# Designing a minibinder for a Kazal-type inhibitor from Fulvivirga

The target is a Kazal-type serine protease inhibitor family protein from Fulvivirga sp.

Target sequence: MYSFGNDHLKEKFDKSNFVALVRIPDQSSSNSSRIFLKVIQSFKGDMKGVYLPESYFEKNDQKEYIIFAKFRGHIFEELILVIARHEALNETKEFLMNQPCFVLEETLEERRKVNPNITGACFKHYDPVCGCDGVTYGNTCDMRNAGIMKFYPGECDQ

Starting minibinder: PPLMDPVEQAHEDVMAFLAERGIDPDSLELLAILDVEADDEEIIVRANIGGVVETITAPRVPAR

Predicted complex (target, then binder):
């Protein structure tokens, strides 16, 4: 009945450091208690796949969701909001598309103190993404090193 | 034949990496796929596995 207002979505978005359209591929054959989520499009965050506890989704789900979550480094902490893609209002989608481009405010050295596995070194591979700054990066590692956390796959439109 | 979706293959390759080393995925607090690069022959996956960023390279797998 009620739709989310922009102020409500803004609060949840700001609380989250991971916001993405995800798909839950069929993983019924897995014995793991983790549920793998494939990131289709990122609105905030730099991960391409994440693992959540089994209590959140079924292994045979195969649907798409907009997920707002908080990770500390790459450790899952909290699921903040889940919206089935087919139930998402156009205003929610518009809100997500219009969010500002995120640039990491901390230096690489400062981020390493919290997560020592952030190296900054990237492979010289080409699997491009379009960052929210309008720049084509050769891979998400180069994008992340530039501090950009919102992207879609492929080169930016020319 | 069509190839498996790269991110879905990356997930399976991470699970195989863990199995190969006798690591139970449920024992890990930290598991994430950070980057996936694929062409017609190979896939390269960067994953945070238990706090260590691993690079996993594997041949491409056909769609089922």

No experiments stand behind the structures or binding outcomes here; all are predictions.

1. The modeling suggests that D26E+I33Y loosens binding greatly compared with the starting design. The binder's Asp26 sits in a loop and hydrogen-bonds to target Ser32 and Ser33. Its Ile33, in the first strand, rests against target Phe36 and Gly49 and pairs backbone to backbone with target Lys48 and Gly49. Both replacements are larger and could crowd these sites, but the candidate has no reliable placement on the target to check this against. The starting sequence remains the working design.

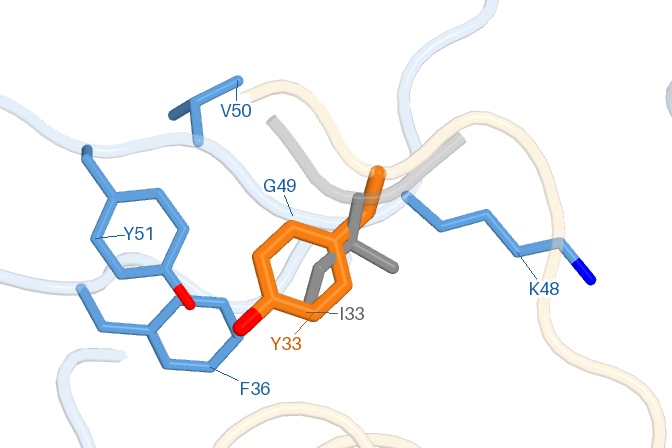
I33Y is overlaid on the earlier pose, with the old side chain gray, the new one orange, and target residues including Phe36, Lys48 and Gly49 blue. Here and below, any dashes link polar atoms that lie close in one sampled model; the text goes by what most predictions agree on, which may be fewer bonds.

2. Candidate D26K+L31Y brings a large loss in predicted affinity. Lysine puts a long, positive side chain where the binder's short, negative Asp26 meets the target serines. Tyrosine adds bulk where the binder's Leu31, in the first strand, lies against target Tyr51. No dependable complex emerges, and either change could be responsible.

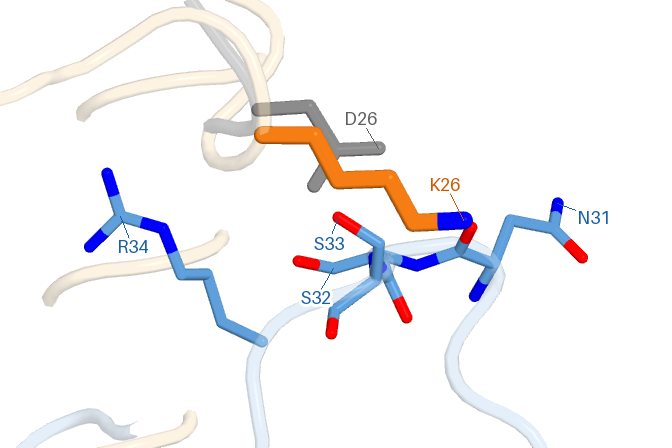
D26K is overlaid on the earlier pose beside target Ser32, Ser33 and Arg34.

3. Owing to V7F+N48L, the complex is predicted to weaken. The binder's Val7, in the first helix, touches target Phe36 and Lys38, where a phenyl ring would need more room. Its Asn48, in the second strand, makes a hydrogen bond to target His74 that a leucine side chain cannot supply. Both are plausible costs, though the candidate's position is too uncertain to confirm either.

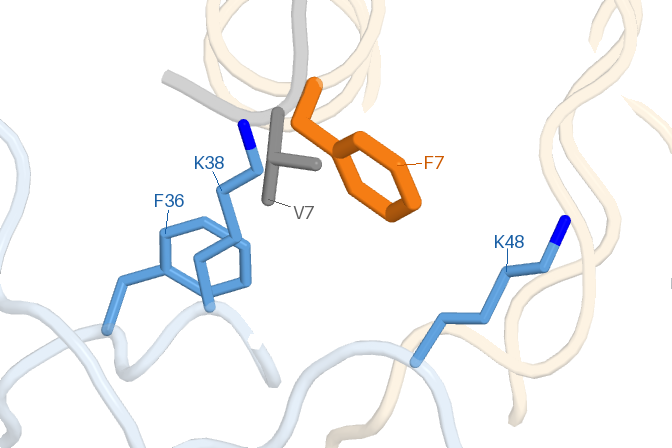
V7F is shown with target Phe36, Lys38 and Lys48.

4. For H11W+D26T, computed affinity is far lower than for the working design. The binder's helical His11 lies against target Phe36 and Tyr51 and hydrogen-bonds to the latter. Tryptophan is also aromatic, but it is bigger and holds its ring nitrogen elsewhere. Threonine at binder position 26 drops the carboxylate facing the serines. The model cannot place this candidate with confidence, so its contacts are unknown.

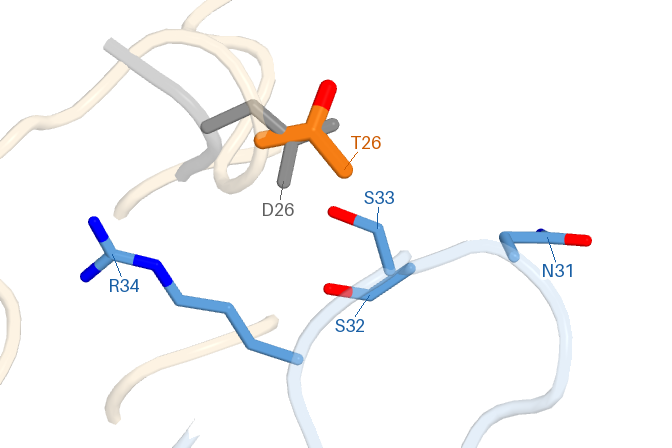
D26T appears beside target Asn31, Ser32, Ser33 and Arg34.

5. There is reason to expect that L30G+E37S makes binding much stronger. The binder's loop residue Leu30 leans on target His74 and Ile75, whereas glycine only grazes target Arg34 and Ile75. In the first strand, binder Glu37 hydrogen-bonds to target His125 and contacts target Asp127, whereas serine just brushes the histidine. Elsewhere, binder Glu8 gains packing against target Lys38, binder Arg46 no longer sits close to target Arg144, and binder Asp35 loses its hydrogen bond to target Thr140. Relief of repulsion between like charges may outweigh the lost contacts, and glycine may let the loop relax, but neither change is tested alone. This becomes the working design.

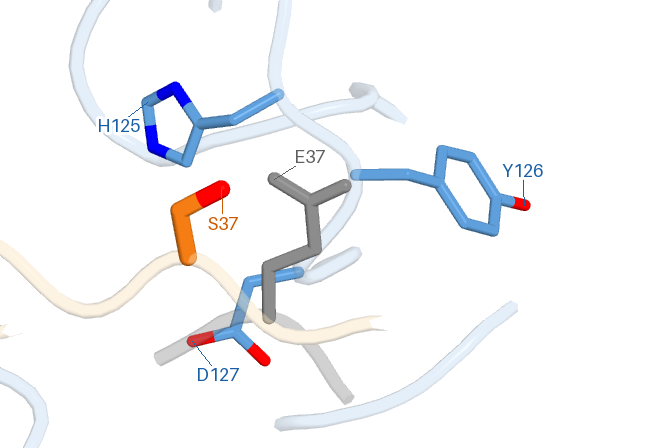
E37S is shown with target His125, Tyr126 and Asp127.

6. The modeling suggests that V7A+H11D loosens binding greatly relative to the new working design. Binder Val7 now rests on target Lys38 and Lys48, and alanine offers them less surface. Aspartate replaces the ring of binder His11 with a charge beside target Phe36 and Tyr51. Poorer helix packing is a reasonable guess, although no trustworthy bound structure results.

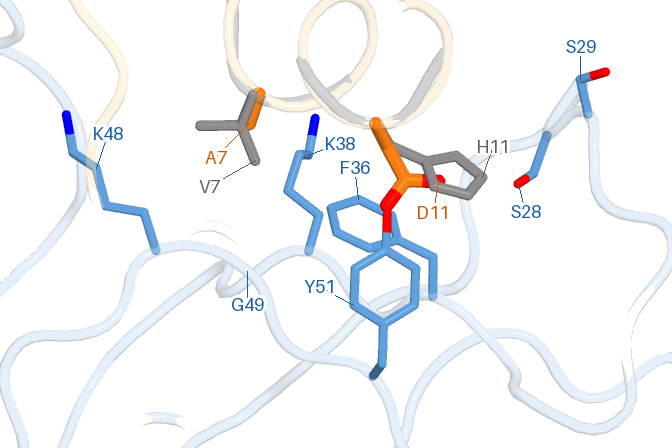
V7A+H11D is overlaid on the earlier pose near target Phe36, Lys38, Lys48 and Tyr51.

7. Candidate H11D+G30W gives a large drop in predicted affinity. Binder Asp11 keeps the histidine's contacts with target Phe36 and Tyr51, hydrogen bond included, and binder Trp30 settles against target Ile75. The contacts alone do not explain the drop. Possible costs are shielding a carboxylate from water beside aromatic rings and losing glycine's backbone freedom.

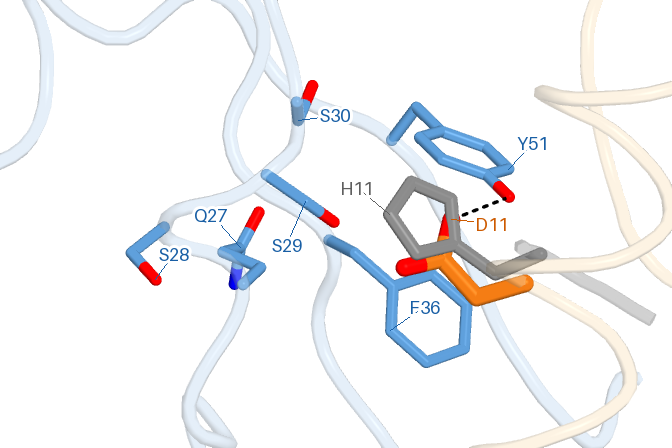
H11D is shown with target Phe36, Tyr51 and the stretch from Gln27 to Ser30.

8. With D26L+S37T, the complex is expected to weaken sharply. Binder Leu26 still touches target Ser33 but loses the aspartate's hydrogen bonds and its contact with target Ser32. Packing also disappears between binder Pro25 and target Ser32, and between binder Glu8 and target Lys38. Binder Thr37 meets target His125 more fully than serine does, and binder Asp35 regains its bond to target Thr140. These gains apparently cannot offset a nonpolar side chain at a polar site.

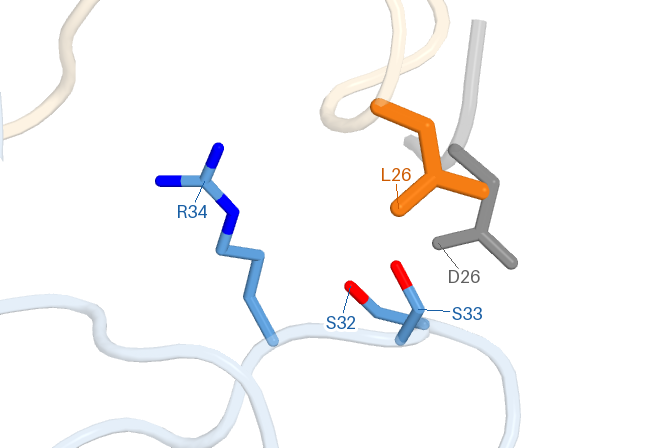
D26L appears next to target Ser32, Ser33 and Arg34.

9. For E12Y+D26H, predicted affinity is far below that of the working design. The binder's helical Glu12 hydrogen-bonds to target Ser29, while tyrosine finds no lasting partner. Binder His26 keeps contact with target Ser32 and Ser33 and a hydrogen bond to the latter, but loses the bond to its backbone. Binder Asp35 again reaches target Thr140, yet binder Glu8 loses both its packing and its salt bridge with target Lys38. The cost may be shared between helix and loop.

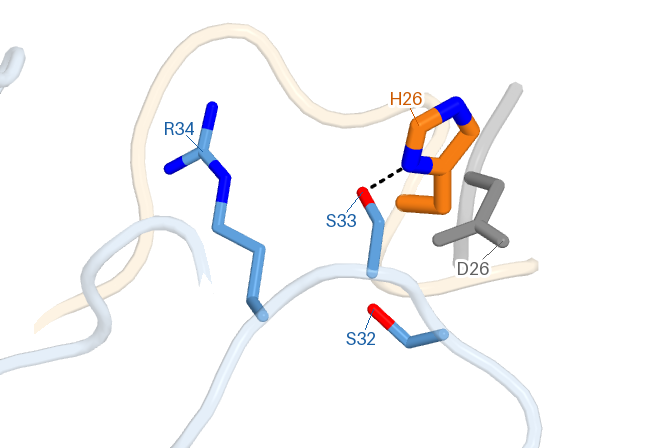
D26H is shown with target Ser32, Ser33 and Arg34.

10. There is reason to expect that H11Y+E12A makes binding much weaker. Binder Tyr11 still lies against target Phe36 and Tyr51 but lacks the histidine's hydrogen bond, and binder Ala12 gives up the bond to target Ser29. Binder Glu8 again loses its packing and salt bridge with target Lys38. Aromatic contact seems insufficient when the helix sheds these polar links.

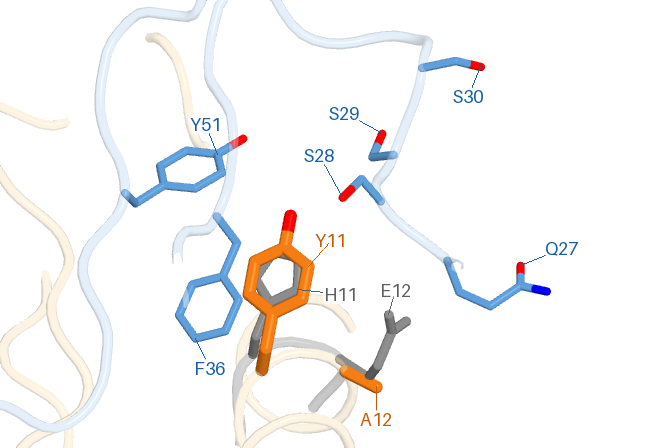
H11Y+E12A is shown with target residues including Ser29, Phe36 and Tyr51.

11. The modeled complex suggests that D5S+D26E loosens binding greatly. Binder loop position 5 only skims target Lys38, whether as aspartate or serine. Binder Glu26 reproduces the aspartate's contacts with the target serines, but the binder shifts, and its Glu8 and Pro25 stop packing against target Lys38 and Ser32, respectively. Perhaps the longer side chain keeps its hydrogen bonds only by displacing the binder, though removing a negative charge near the lysine may also matter.

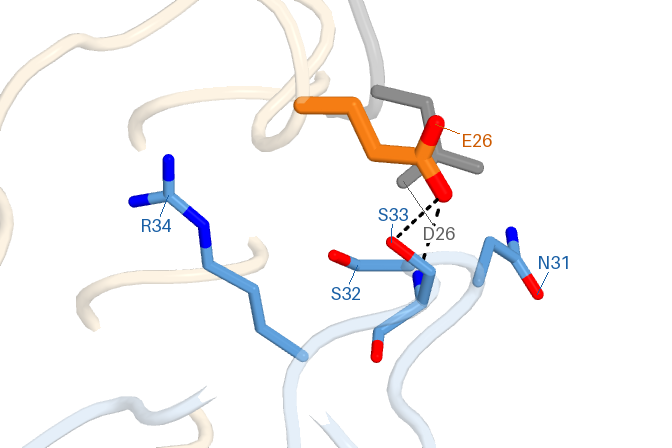
D26E appears beside target Asn31, Ser32, Ser33 and Arg34.

12. Candidate E12R+S37A leads to a loss in predicted affinity. Binder Ala37 nestles against target Phe123 and His125, making more contact than serine does. Binder Arg12, however, drops the hydrogen bond to target Ser29, and binder Glu8 no longer packs against target Lys38. The lost contacts point to the charge reversal on the helix, without isolating it.

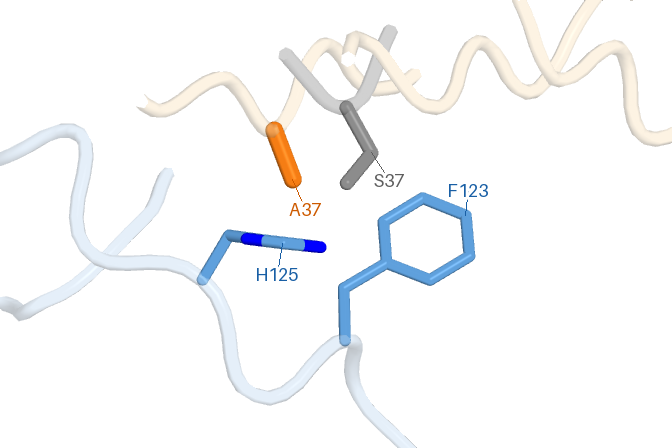
S37A is shown with target Phe123 and His125.

13. Owing to E12Q+L34H, the modeled complex weakens. Even glutamine, close to glutamate in size, fails to hold target Ser29, and binder Glu8 once more loses its packing against target Lys38. In the binder's first strand, His34 touches target Met47 instead of the leucine's partner, target His74. Either site could account for the result.

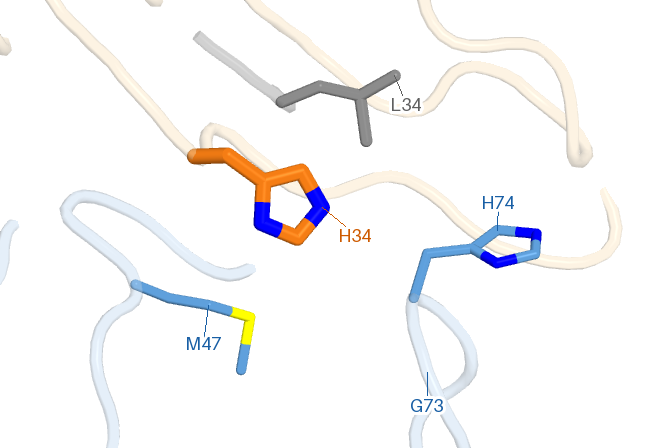
L34H is shown with target Met47, Gly73 and His74.

14. For L31K+L34K, computed affinity is far lower than for the working design. The binder's Leu31 and Leu34 cover target Tyr51 and His74, respectively. Lysines put flexible, charged side chains at both spots, which probably suits these ring surfaces poorly. That remains an inference, since the candidate finds no convincing binding position.

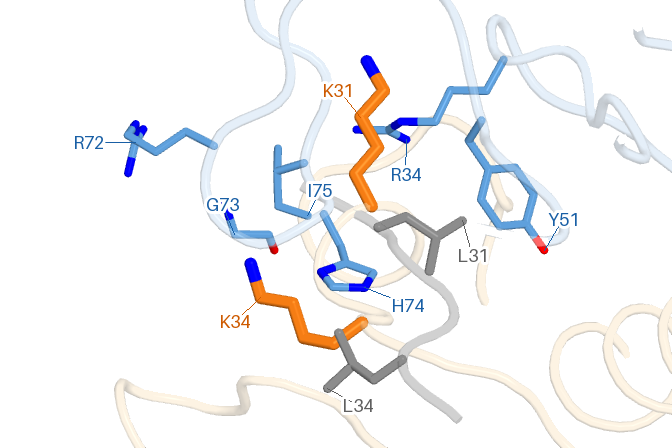
L31K+L34K is overlaid on the earlier pose near target Arg34, Tyr51, Arg72 and His74.

15. There is reason to expect that E29D+V36R makes binding much weaker. The binder's loop residue Glu29 only brushes target Arg34, and its strand residue Val36 hardly reaches target Asp127. Such light contacts do not explain the loss, and the candidate's placement is uncertain. An effect on the binder's own shape is possible.

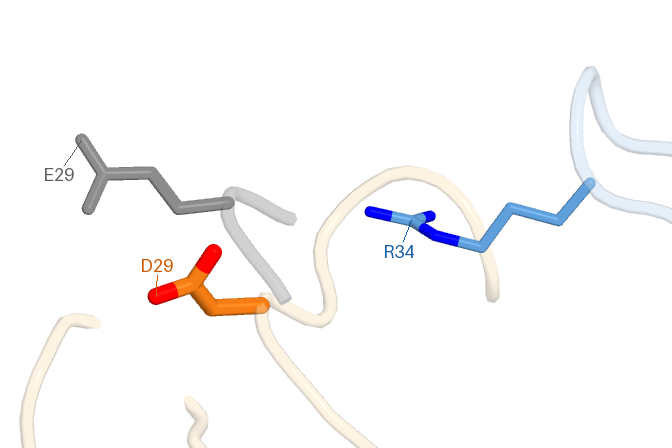
E29D is overlaid on the earlier pose beside target Arg34.

16. The modeled complex suggests that M15Q+I44R tightens binding. On the binder's helix, Met15 lies against target Tyr51, which glutamine only grazes. Binder position 44, in the second strand, has no steady target contact before or after, and binder Pro25 loses its packing against target Ser32. The contacts do not account for the gain, though more polar side chains may suit these positions if they face water. Both changes are carried into the working design.

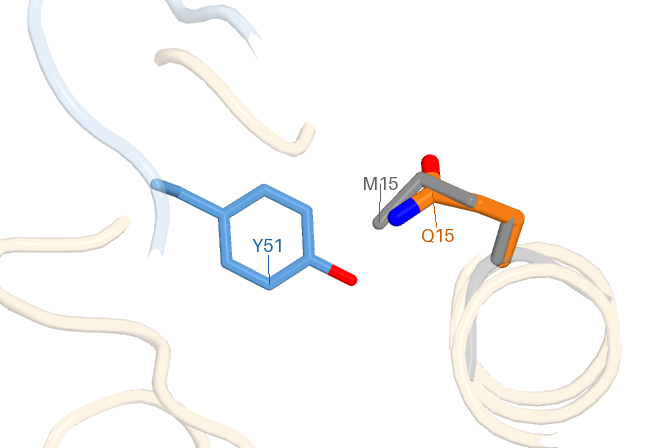
M15Q is shown beside target Tyr51, with the old binder overlaid on the new pose.

17. Candidate L31F+A32V brings a large loss in predicted affinity against this updated working design. Binder Phe31 keeps contact with target Tyr51 and adds a backbone hydrogen bond to it. Next along the strand, binder Ala32 touches target His74, while valine also reaches target Met47, Val50 and Phe71. Binder Val7, Asp35 and Arg64 gain contacts with target Phe36, His125 and Gln27, respectively. These additions leave the loss unexplained, although the extra bulk may strain the strand's fit. Neither change is kept.

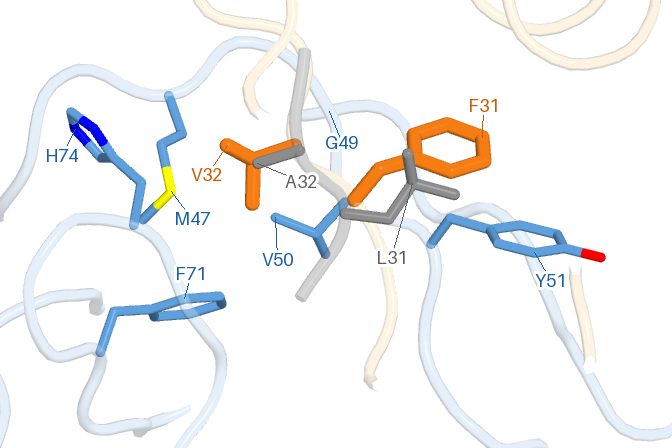
L31F+A32V is shown with target Met47, Val50, Tyr51, Phe71 and His74, with the old binder overlaid on the new pose.

The best design overall is candidate 16, which carries M15Q+L30G+E37S+I44R. Its interface is confidently modeled, and it is predicted to bind far better than the start.

Final sequence: PPLMDPVEQAHEDVQAFLAERGIDPDSLEGLAILDVSADDEEIRVRANIGGVVETITAPRVPAR

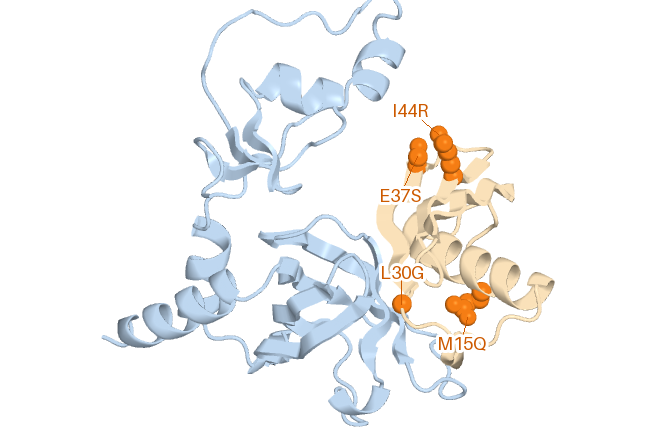
The whole final complex has the target in pale blue, the binder in pale orange, and the side chains that differ from the start as orange spheres.

For this target, the predictions favor a binder strand with modest nonpolar side chains. Binder Ile33 pairs with the backbone of target Lys48 and Gly49 and covers target Phe36, while binder Leu31 meets target Tyr51. Binder Ala32 and Leu34 lie against target His74, to which binder Asn48 hydrogen-bonds.

Along the binder's helix and loops, they favor specific polar partners. Histidine at position 11 combines ring packing with a hydrogen bond to target Tyr51. Binder Asp5 and Glu8 form salt bridges with target Lys38, with binder Val7 packed alongside. A short aspartate at position 26 hydrogen-bonds to target Ser32 and Ser33. Binder Glu12 also looks worth keeping, although its bond to target Ser29 is not among the final contacts.

At the binder's margins, the predictions favor small residues at positions 30 and 37 together, and polar ones at 15 and 44 together. They disfavor replacing binder His11 or Asp26, or adding bulk or positive charge across binder positions 31 to 34, even when contacts multiply. Because every change comes paired with another, these preferences are best supported where several candidates agree.